Side-chain replacements in a minibinder against a carboxymuconolactone decarboxylase-like domain-containing protein

The target sequence was: MPTVSPPAEPEADPRVKAVFDDIRATRGSDFINNFWLYLAFDADLLVATWAEVKAVMAAPSALDPKVKEMIYAAVSAANGCDYCVHSHLAAARAKGMSQAEQADLFRVMALAGKTNHLANAIRPPVDAAFVQGVETRGERDR

The starting minibinder, of 93 residues, was: GDLTEDEALAAMVDQARERGASEGSVDYHKKRFRKVMRKGGKKQLRWAATYFENFLREEGFEAFADVAKVLRKAARKSNKKDKDEDDFDDFFD

In silico complex, binder last:
């Protein structure tokens, strides 16, 4: 059950209409998914959130768009957001993620979950070799 | 000036690379432009033009304005109906 109600006529607010028009242009489709429809309950929050999502996920950048969607899906799964997992796996598939790549993503996610739990339980100190500008401790035995 | 499709695309690609875009990121935008030029109806061509034009305003990608201009010109000439909208839908949240 949602915690807010979307506006009955969201595009009556020109700020919301401008965002929804931009979402349609960005996606190449008339489809506005429920996250954006419900977020329109607050036009300021909608405007700010869409601007950042577009800047990070759509602009040409150092990571491939498919890779960014796969990262997003993995973070979403770790945070327990089922909506976000479905949304970003769909986006990754639209950007060329194969079934084999999705399976590898899931293998990495599952392994990371396990080893993160072990590391948090064991609490090993961070090796100097992993830290930029810190000399290794490998010569301590003399 | 009066750029061809290929010239506008090349300028976009060169600018994206200069700004540090990965080859996969460059390839994604090239494919999006070419797909909509080949298959897009009037509405899809206008949406694509807005998409590329926004990178000028928001990220300073000046060469993307030329790609947007090519797309808007194609949209004015198009009498093709928009089909397979799911084929162009490439973003979710």
């Amino acid at each position: 059950m949602p915690t807010v109600s979307p506006p009955a006529e969201p595009e009556a607010d020109p700020r919301v209409k401008a965002v929804f028009d931009d979402i349609r242009a960005t996606r190449g489709s008339d489809f506005i998914n429920n996250f954006w429809l419900y977020l329109a309950f607050d036009a300021d929050l909608l405007v700010a959130t869409w601007a950042e999502v577009k800047a990070v996920m759509a602009a040409p950048s150092a990571l491939d768009p498919k890779v960014k969607e796969m990262i997003y899906a993995a973070v979403s799964a770790a945070n327990g957001c089922d909506y976000c997992v479905h949304s970003h796996l769909a986006a990754a598939r639209a950007k060329g993620m194969s079934q084999a790549e999705q399976a590898d993503l899931f293998r990495v996610m599952a392994l990371a979950g396990k080893t993160n739990h072990l590391a948090n339980a064991i609490r090993p100190p961070v090796d100097a070799a992993f830290v930029q500008g810190v000399e290794t401790r490998g010569e301590r035995d003399r | 000036g009066d750029l061809t499709e290929d010239e506008a695309l090349a300028a976009m690609v060169d600018q994206a690379r200069e700004r540090g875009a990965s080859e996969g990121s460059v390839d994604y935008h090239k494919k999006r432009f070419r797909k909509v030029m080949r298959k897009g109806g009037k509405k899809q061509l206008r949406w694509a033009a807005t998409y590329f034009e926004n990178f000028l305003r928001e990220e300073g990608f000046e060469a993307f304005a030329d790609v947007a201009k090519v797309l808007r010109k194609a949209a004015r000439k198009s009498n093709k109906k928009d089909k397979d909208e799911d084929d162009f839908d490439d973003f979710f949240d």

The site had two main parts. One was a target helix bearing D22 and R24 to R27, followed by a loop through D30. The other ran from helical K54 and A58 through a loop containing P60, S61 and D64. The binder met them chiefly with its second and third helices and adjoining loops, while its tail lay near target R27 and H88. All structures and binding outcomes here were computed, and none came from an assay. Each step altered the binder that was best so far, called the baseline.

Step 1 made the replacement H29→M in the second helix, where histidine had rested on target P60 and hydrogen-bonded to the A58 backbone. Predicted binding improved, and the variant became the baseline. Methionine kept only the P60 contact, suggesting that a flexible nonpolar chain beside the proline ring was worth more than the hydrogen bond.

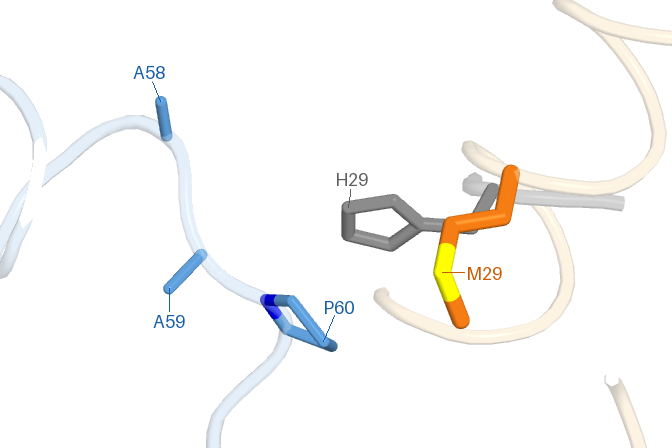
H29→M is shown with the old side chain in gray, the new one in orange, and target A58, A59 and P60 in blue. Dashes in these pictures mark polar contacts in a single prediction; the discussion ignores those that don't recur across predictions.

Step 2 tried A21→L + W47→Y. The loop alanine had touched target P60, and the third-helix tryptophan had covered target R24, A25 and G28 to D30. The pair was expected to reduce affinity and was dropped. Leucine added target S61, while tyrosine hydrogen-bonded to D30 but left S29. The new contacts may not have repaid the lost packing.

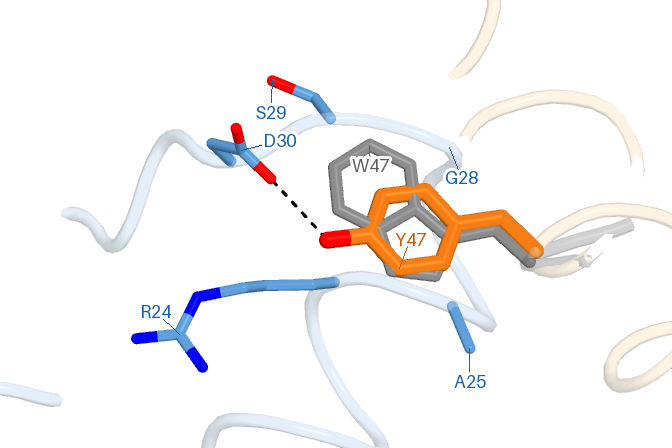
W47→Y is shown beside target R24, A25 and G28 to D30.

Step 3 changed the same tryptophan alone, as W47→E. Predicted binding was greatly reduced, and the baseline stood. No reliable complex emerged, plausibly because glutamate removed a nonpolar surface and brought negative charge near target D30.

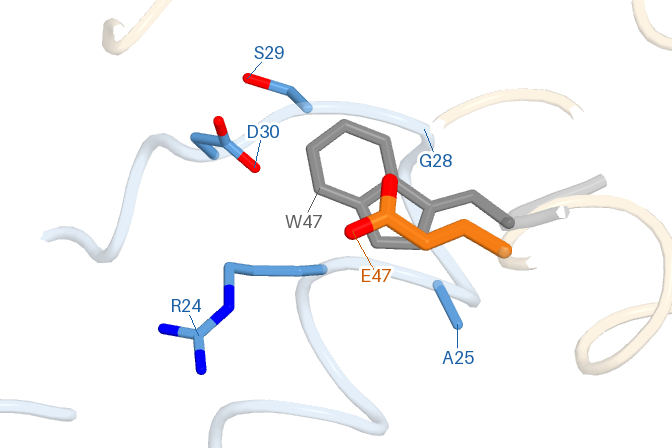
W47→E is shown with target R24, A25 and G28 to D30.

Step 4 combined S25→E + Y28→E + R32→L in the second helix. Serine had bonded to the target backbone at S61, and arginine at A25 and T26, while tyrosine had lain against target P65 and K95. The set was expected to reduce affinity sharply and was discarded. The binder could not be placed with confidence. Lost backbone hydrogen bonds were a possible cause, although no replacement was isolated.

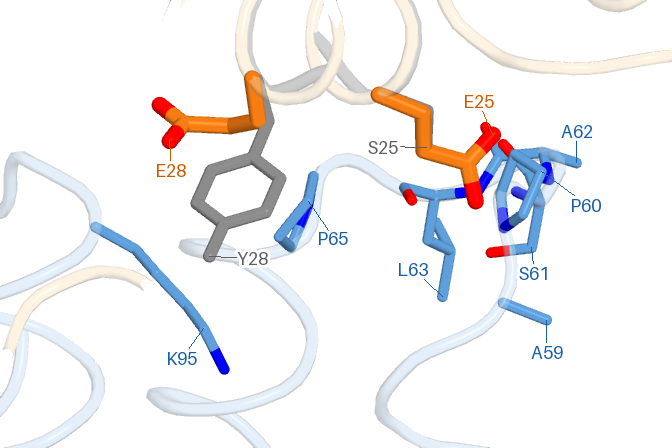
S25→E + Y28→E are overlaid on the earlier pose near target S61, P65 and K95.

Step 5 introduced Y51→M + D93→T. The third-helix tyrosine had touched target T26 and A58, bonding to the latter's backbone, and the terminal aspartate had lacked a stable partner. Predicted binding improved, and both were carried forward. Methionine retained target T26, while the threonine residue bonded to target H88 and, through its backbone, W36. Either an anchored tail or a more adaptable side chain at position 51 could have helped.

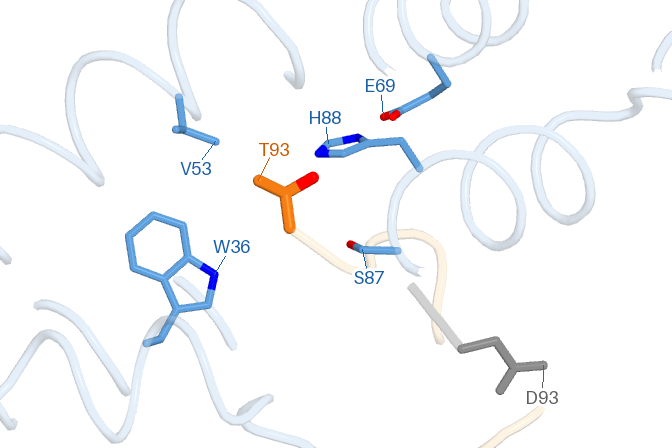
D93→T is shown near target W36 and H88, with the old binder overlaid on the new pose.

Step 6 tested Q44→I + E85→A + F92→S. Glutamine had bonded to the target's G28 backbone, glutamate had sat near its D30, and phenylalanine had touched its A90 and A91. With predicted binding reduced, the set was left behind. Isoleucine only grazed target G28, alanine met S29, and the serine backbone bonded to R27. Losing the glutamine bond and aromatic packing probably outweighed any relief of charge repulsion.

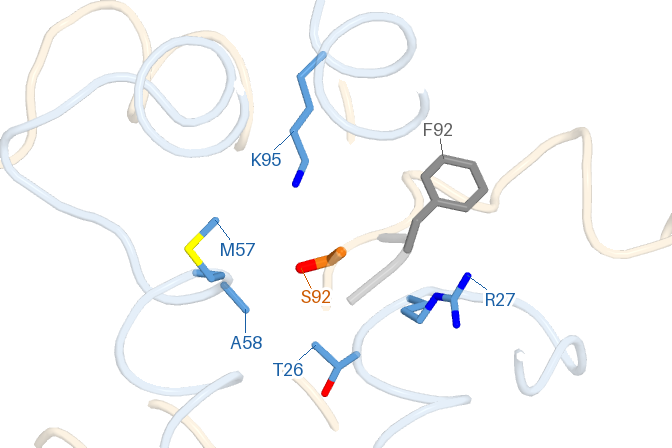
F92→S is shown near target T26, R27 and K95, with the old binder overlaid on the new pose.

Step 7 paired W47→R + D89→F, replacing the tryptophan over target R24 to D30 and a tail aspartate that had formed a salt bridge with target R27. Predicted binding was much reduced, and neither was kept. Arginine paired with target D30 but also approached the positive R24, while phenylalanine merely leaned on R27. Repulsion and the lost tail bridge may both have contributed.

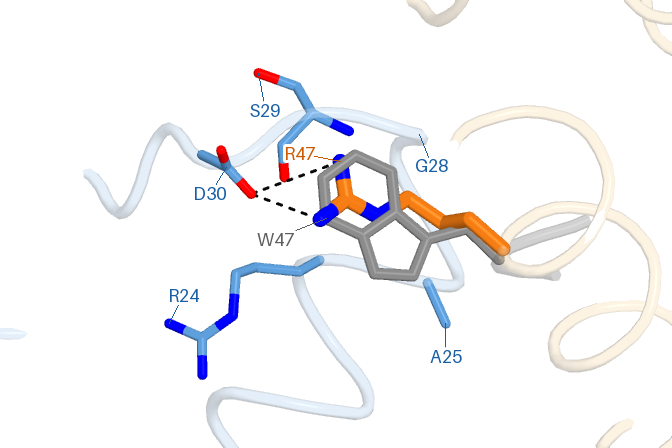
W47→R is shown beside target R24, A25 and G28 to D30.

Step 8 made W47→F + T93→L, changing that tryptophan and the threonine bonded to target W36 and H88. This was expected to reduce affinity, so the baseline remained. Phenylalanine did not reach target D30, and leucine only brushed N33 and W36. Binder R32 and Q44 each lost a bond to the target backbone, suggesting wider loosening.

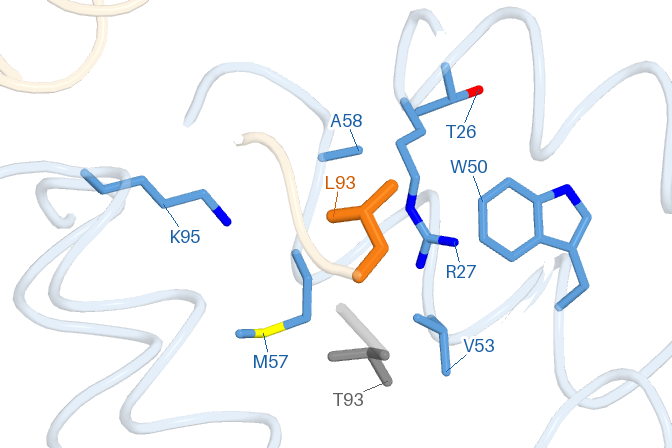
T93→L is shown with target R27, W50, V53 and M57.

Step 9 examined F55→Y + E85→R. The third-helix phenylalanine had lain across target K54 and A58 to P60, and the glutamate near target D30. Predicted binding was strongly reduced, and the pair was dropped. Tyrosine bonded to the target's A58 backbone but left K54, and arginine found no lasting partner. The hydroxyl may have displaced a ring suited to this largely nonpolar patch.

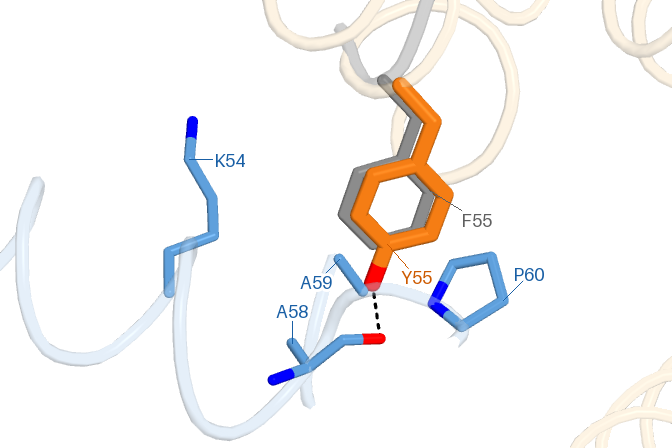
F55→Y is shown against target K54, A58, A59 and P60.

Step 10 brought in T50→Y + F92→Y, where threonine had touched target A25 and phenylalanine target A90 and A91. The variant was expected to reduce affinity and was not retained. Binder Y50 added target D22, but binder Y92 only skimmed target R27 and N33. As in step 6, lost tail packing was a possible cost.

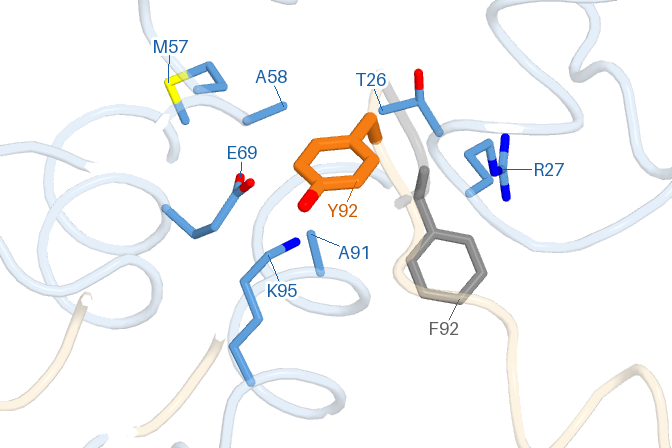
F92→Y is shown among target R27, M57, A91 and K95.

Step 11 applied M51→P to the methionine resting on target T26. Predicted binding was severely reduced, and methionine stayed. No dependable binding geometry was found. Proline lacks a backbone amide hydrogen and probably distorted the third helix, which carried much of the interface.

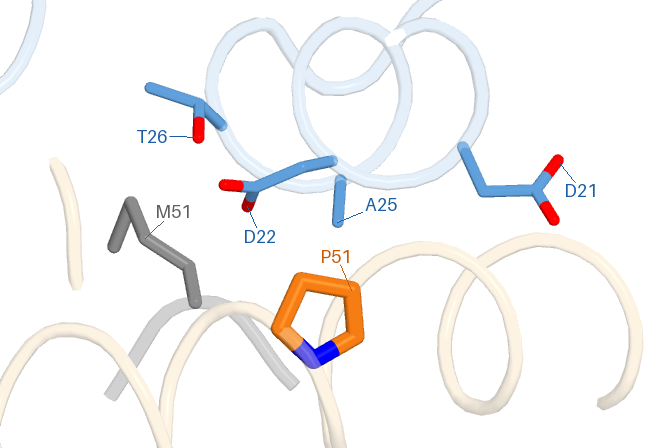
M51→P is overlaid on the earlier pose beside target D21, D22, A25 and T26.

Step 12 combined S22→Y + F91→A + T93→I. The loop serine had bonded to target S61 and D64, phenylalanine had grazed target R27, and threonine had engaged target W36 and H88. Predicted binding was reduced, leaving the baseline in place. Alanine met target A91, and isoleucine nestled among F35, Y72, C84 and H88, but tyrosine touched only A62. Binder G24 also lost its bond to target D64, so damage at the loop apparently outweighed the added tail packing.

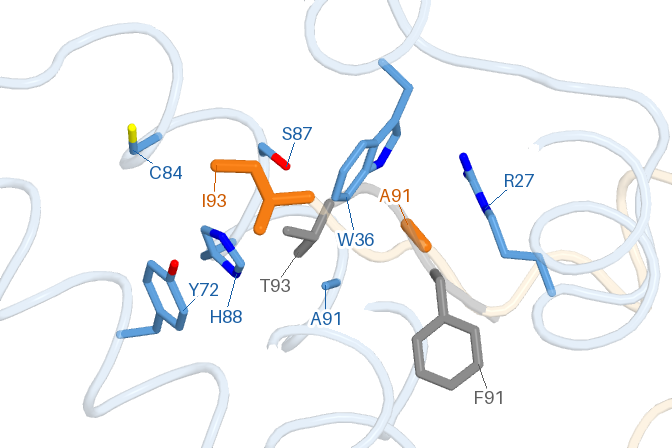
F91→A + T93→I are shown with target R27, W36, Y72, H88 and A91.

Step 13 tried W47→S + T93→M, again replacing the tryptophan over target R24 to D30 and the threonine at target H88. The pair was expected to reduce affinity greatly and was set aside. The modelled complex was too uncertain to interpret, though serine presumably offered too little nonpolar surface.

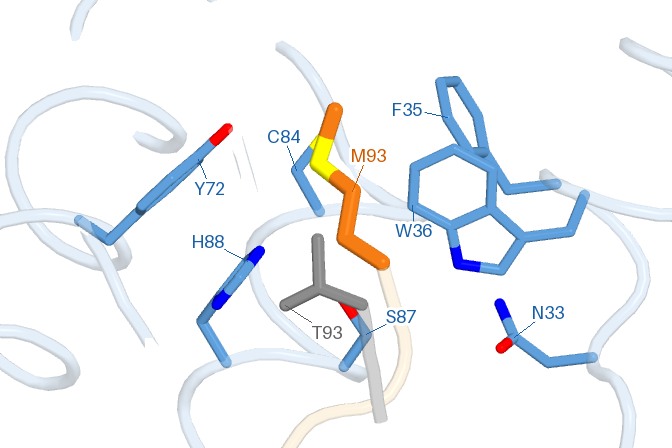
T93→M is shown near target F35, W36, Y72 and H88.

Step 14 placed G24→F + S25→Y early in the second helix. The glycine backbone had bonded to target D64, and serine to the target's S61 backbone. Predicted binding was sharply reduced, and both small residues stayed. Phenylalanine lay on target D64 and tyrosine on A59, P60 and P65, but both bonds vanished, as did those from binder S22 to target D64. The rings likely crowded a close polar fit.

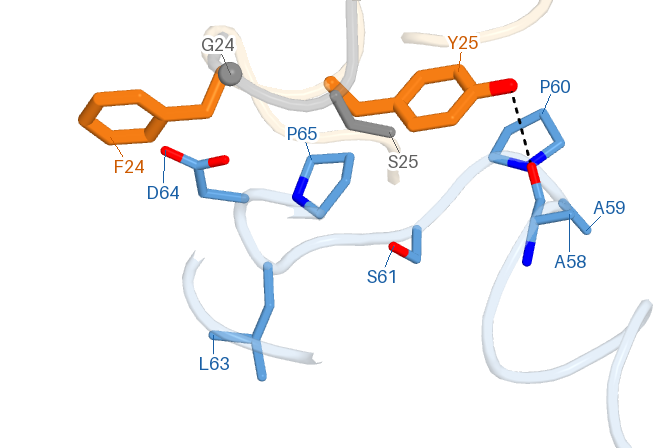
G24→F + S25→Y are shown beside target A59, P60, S61, D64 and P65.

Step 15 tested S22→D + E58→K. Serine had held the target loop from S61 to D64, and glutamate had formed a salt bridge with target K54 while lying near target D22. Predicted binding was greatly reduced, and neither was adopted. No trustworthy arrangement resulted. Aspartate facing target D64 and lysine facing target K54 could each have been repelled.

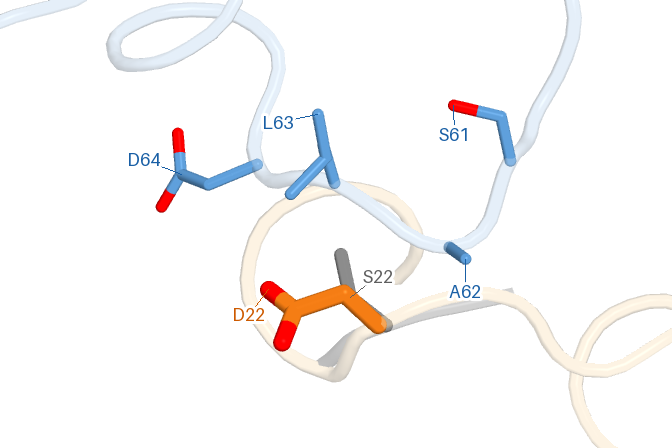
S22→D is shown with target S61, A62, L63 and D64.

Step 16 made Y28→Q + W47→L + E58→D. Tyrosine had touched target P65 and K95, tryptophan the target's R24 to D30 patch, and glutamate target K54. Together they were expected to enhance affinity, and they entered the baseline. Glutamine kept target P65, leucine kept R24, A25 and G28, and aspartate preserved the K54 bridge. Binder M51 and E59 newly reached target A25 and A55, respectively. Shorter side chains may have let the third helix settle closer, although none could be credited alone.

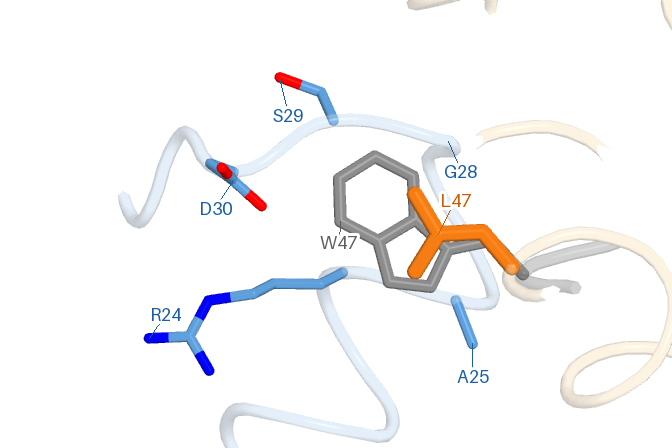
W47→L is shown beside target R24, A25 and G28 to D30.

Step 17 introduced E59→Y + F91→E. The third-helix glutamate had touched target A55 and A59, and the tail phenylalanine target R27. Predicted binding improved, and both were kept. Tyrosine spread over target K54, A55 and A59 and bonded to the A55 backbone, while the new glutamate scarcely met A94. The ring's broader coverage was a plausible reason, though binder F92 also shifted onto target F31.

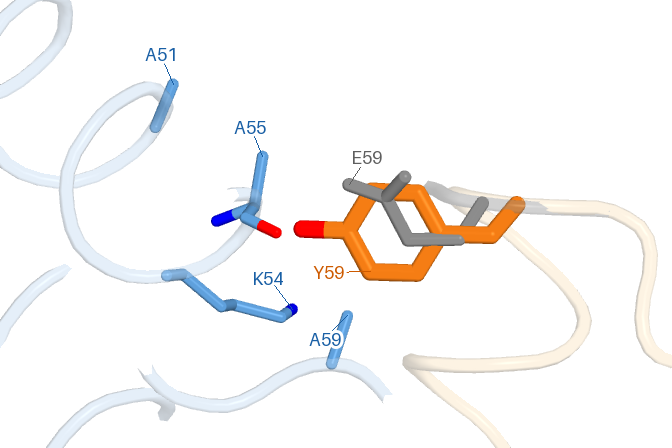
E59→Y is shown against target A51, K54, A55 and A59.

The best design overall came from step 17 and carried Y28→Q + H29→M + W47→L + Y51→M + E58→D + E59→Y + F91→E + D93→T. Its predicted binding was greatly improved over the start, and its interface was modelled with confidence.

Its sequence was: GDLTEDEALAAMVDQARERGASEGSVDQMKKRFRKVMRKGGKKQLRLAATMFENFLRDYGFEAFADVAKVLRKAARKSNKKDKDEDDFDDEFT

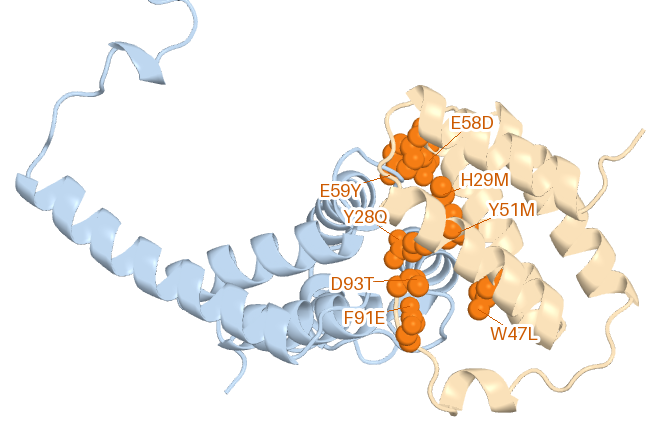
The whole final complex is shown with the target in pale blue, the binder in pale orange, and side chains differing from the start as orange spheres.

The predictions favored a binder that met the target's S61 to D64 loop with small hydrogen-bonding residues, namely S22, G24 and S25, and surrounded target P60 with nonpolar ones, including M29, F55, F61 and F64. Against target R24 to G28, they favored binder L47 and M51 on an intact helix, with binder R32 and Q44 bonding to the target backbone. Near target K54 and A55, the preferred combination had an acid at binder position 58 and tyrosine at 59. Tail contacts shifted often and were a less dependable guide.

The predictions disfavored bulk or negative charge at the binder's small loop-facing positions, a charged or small polar residue at 47, proline at 51, tyrosine at 55 and lysine at 58. Most of these preferences were inferred from combined replacements, since only methionine at 29, glutamate at 47 and proline at 51 were examined alone.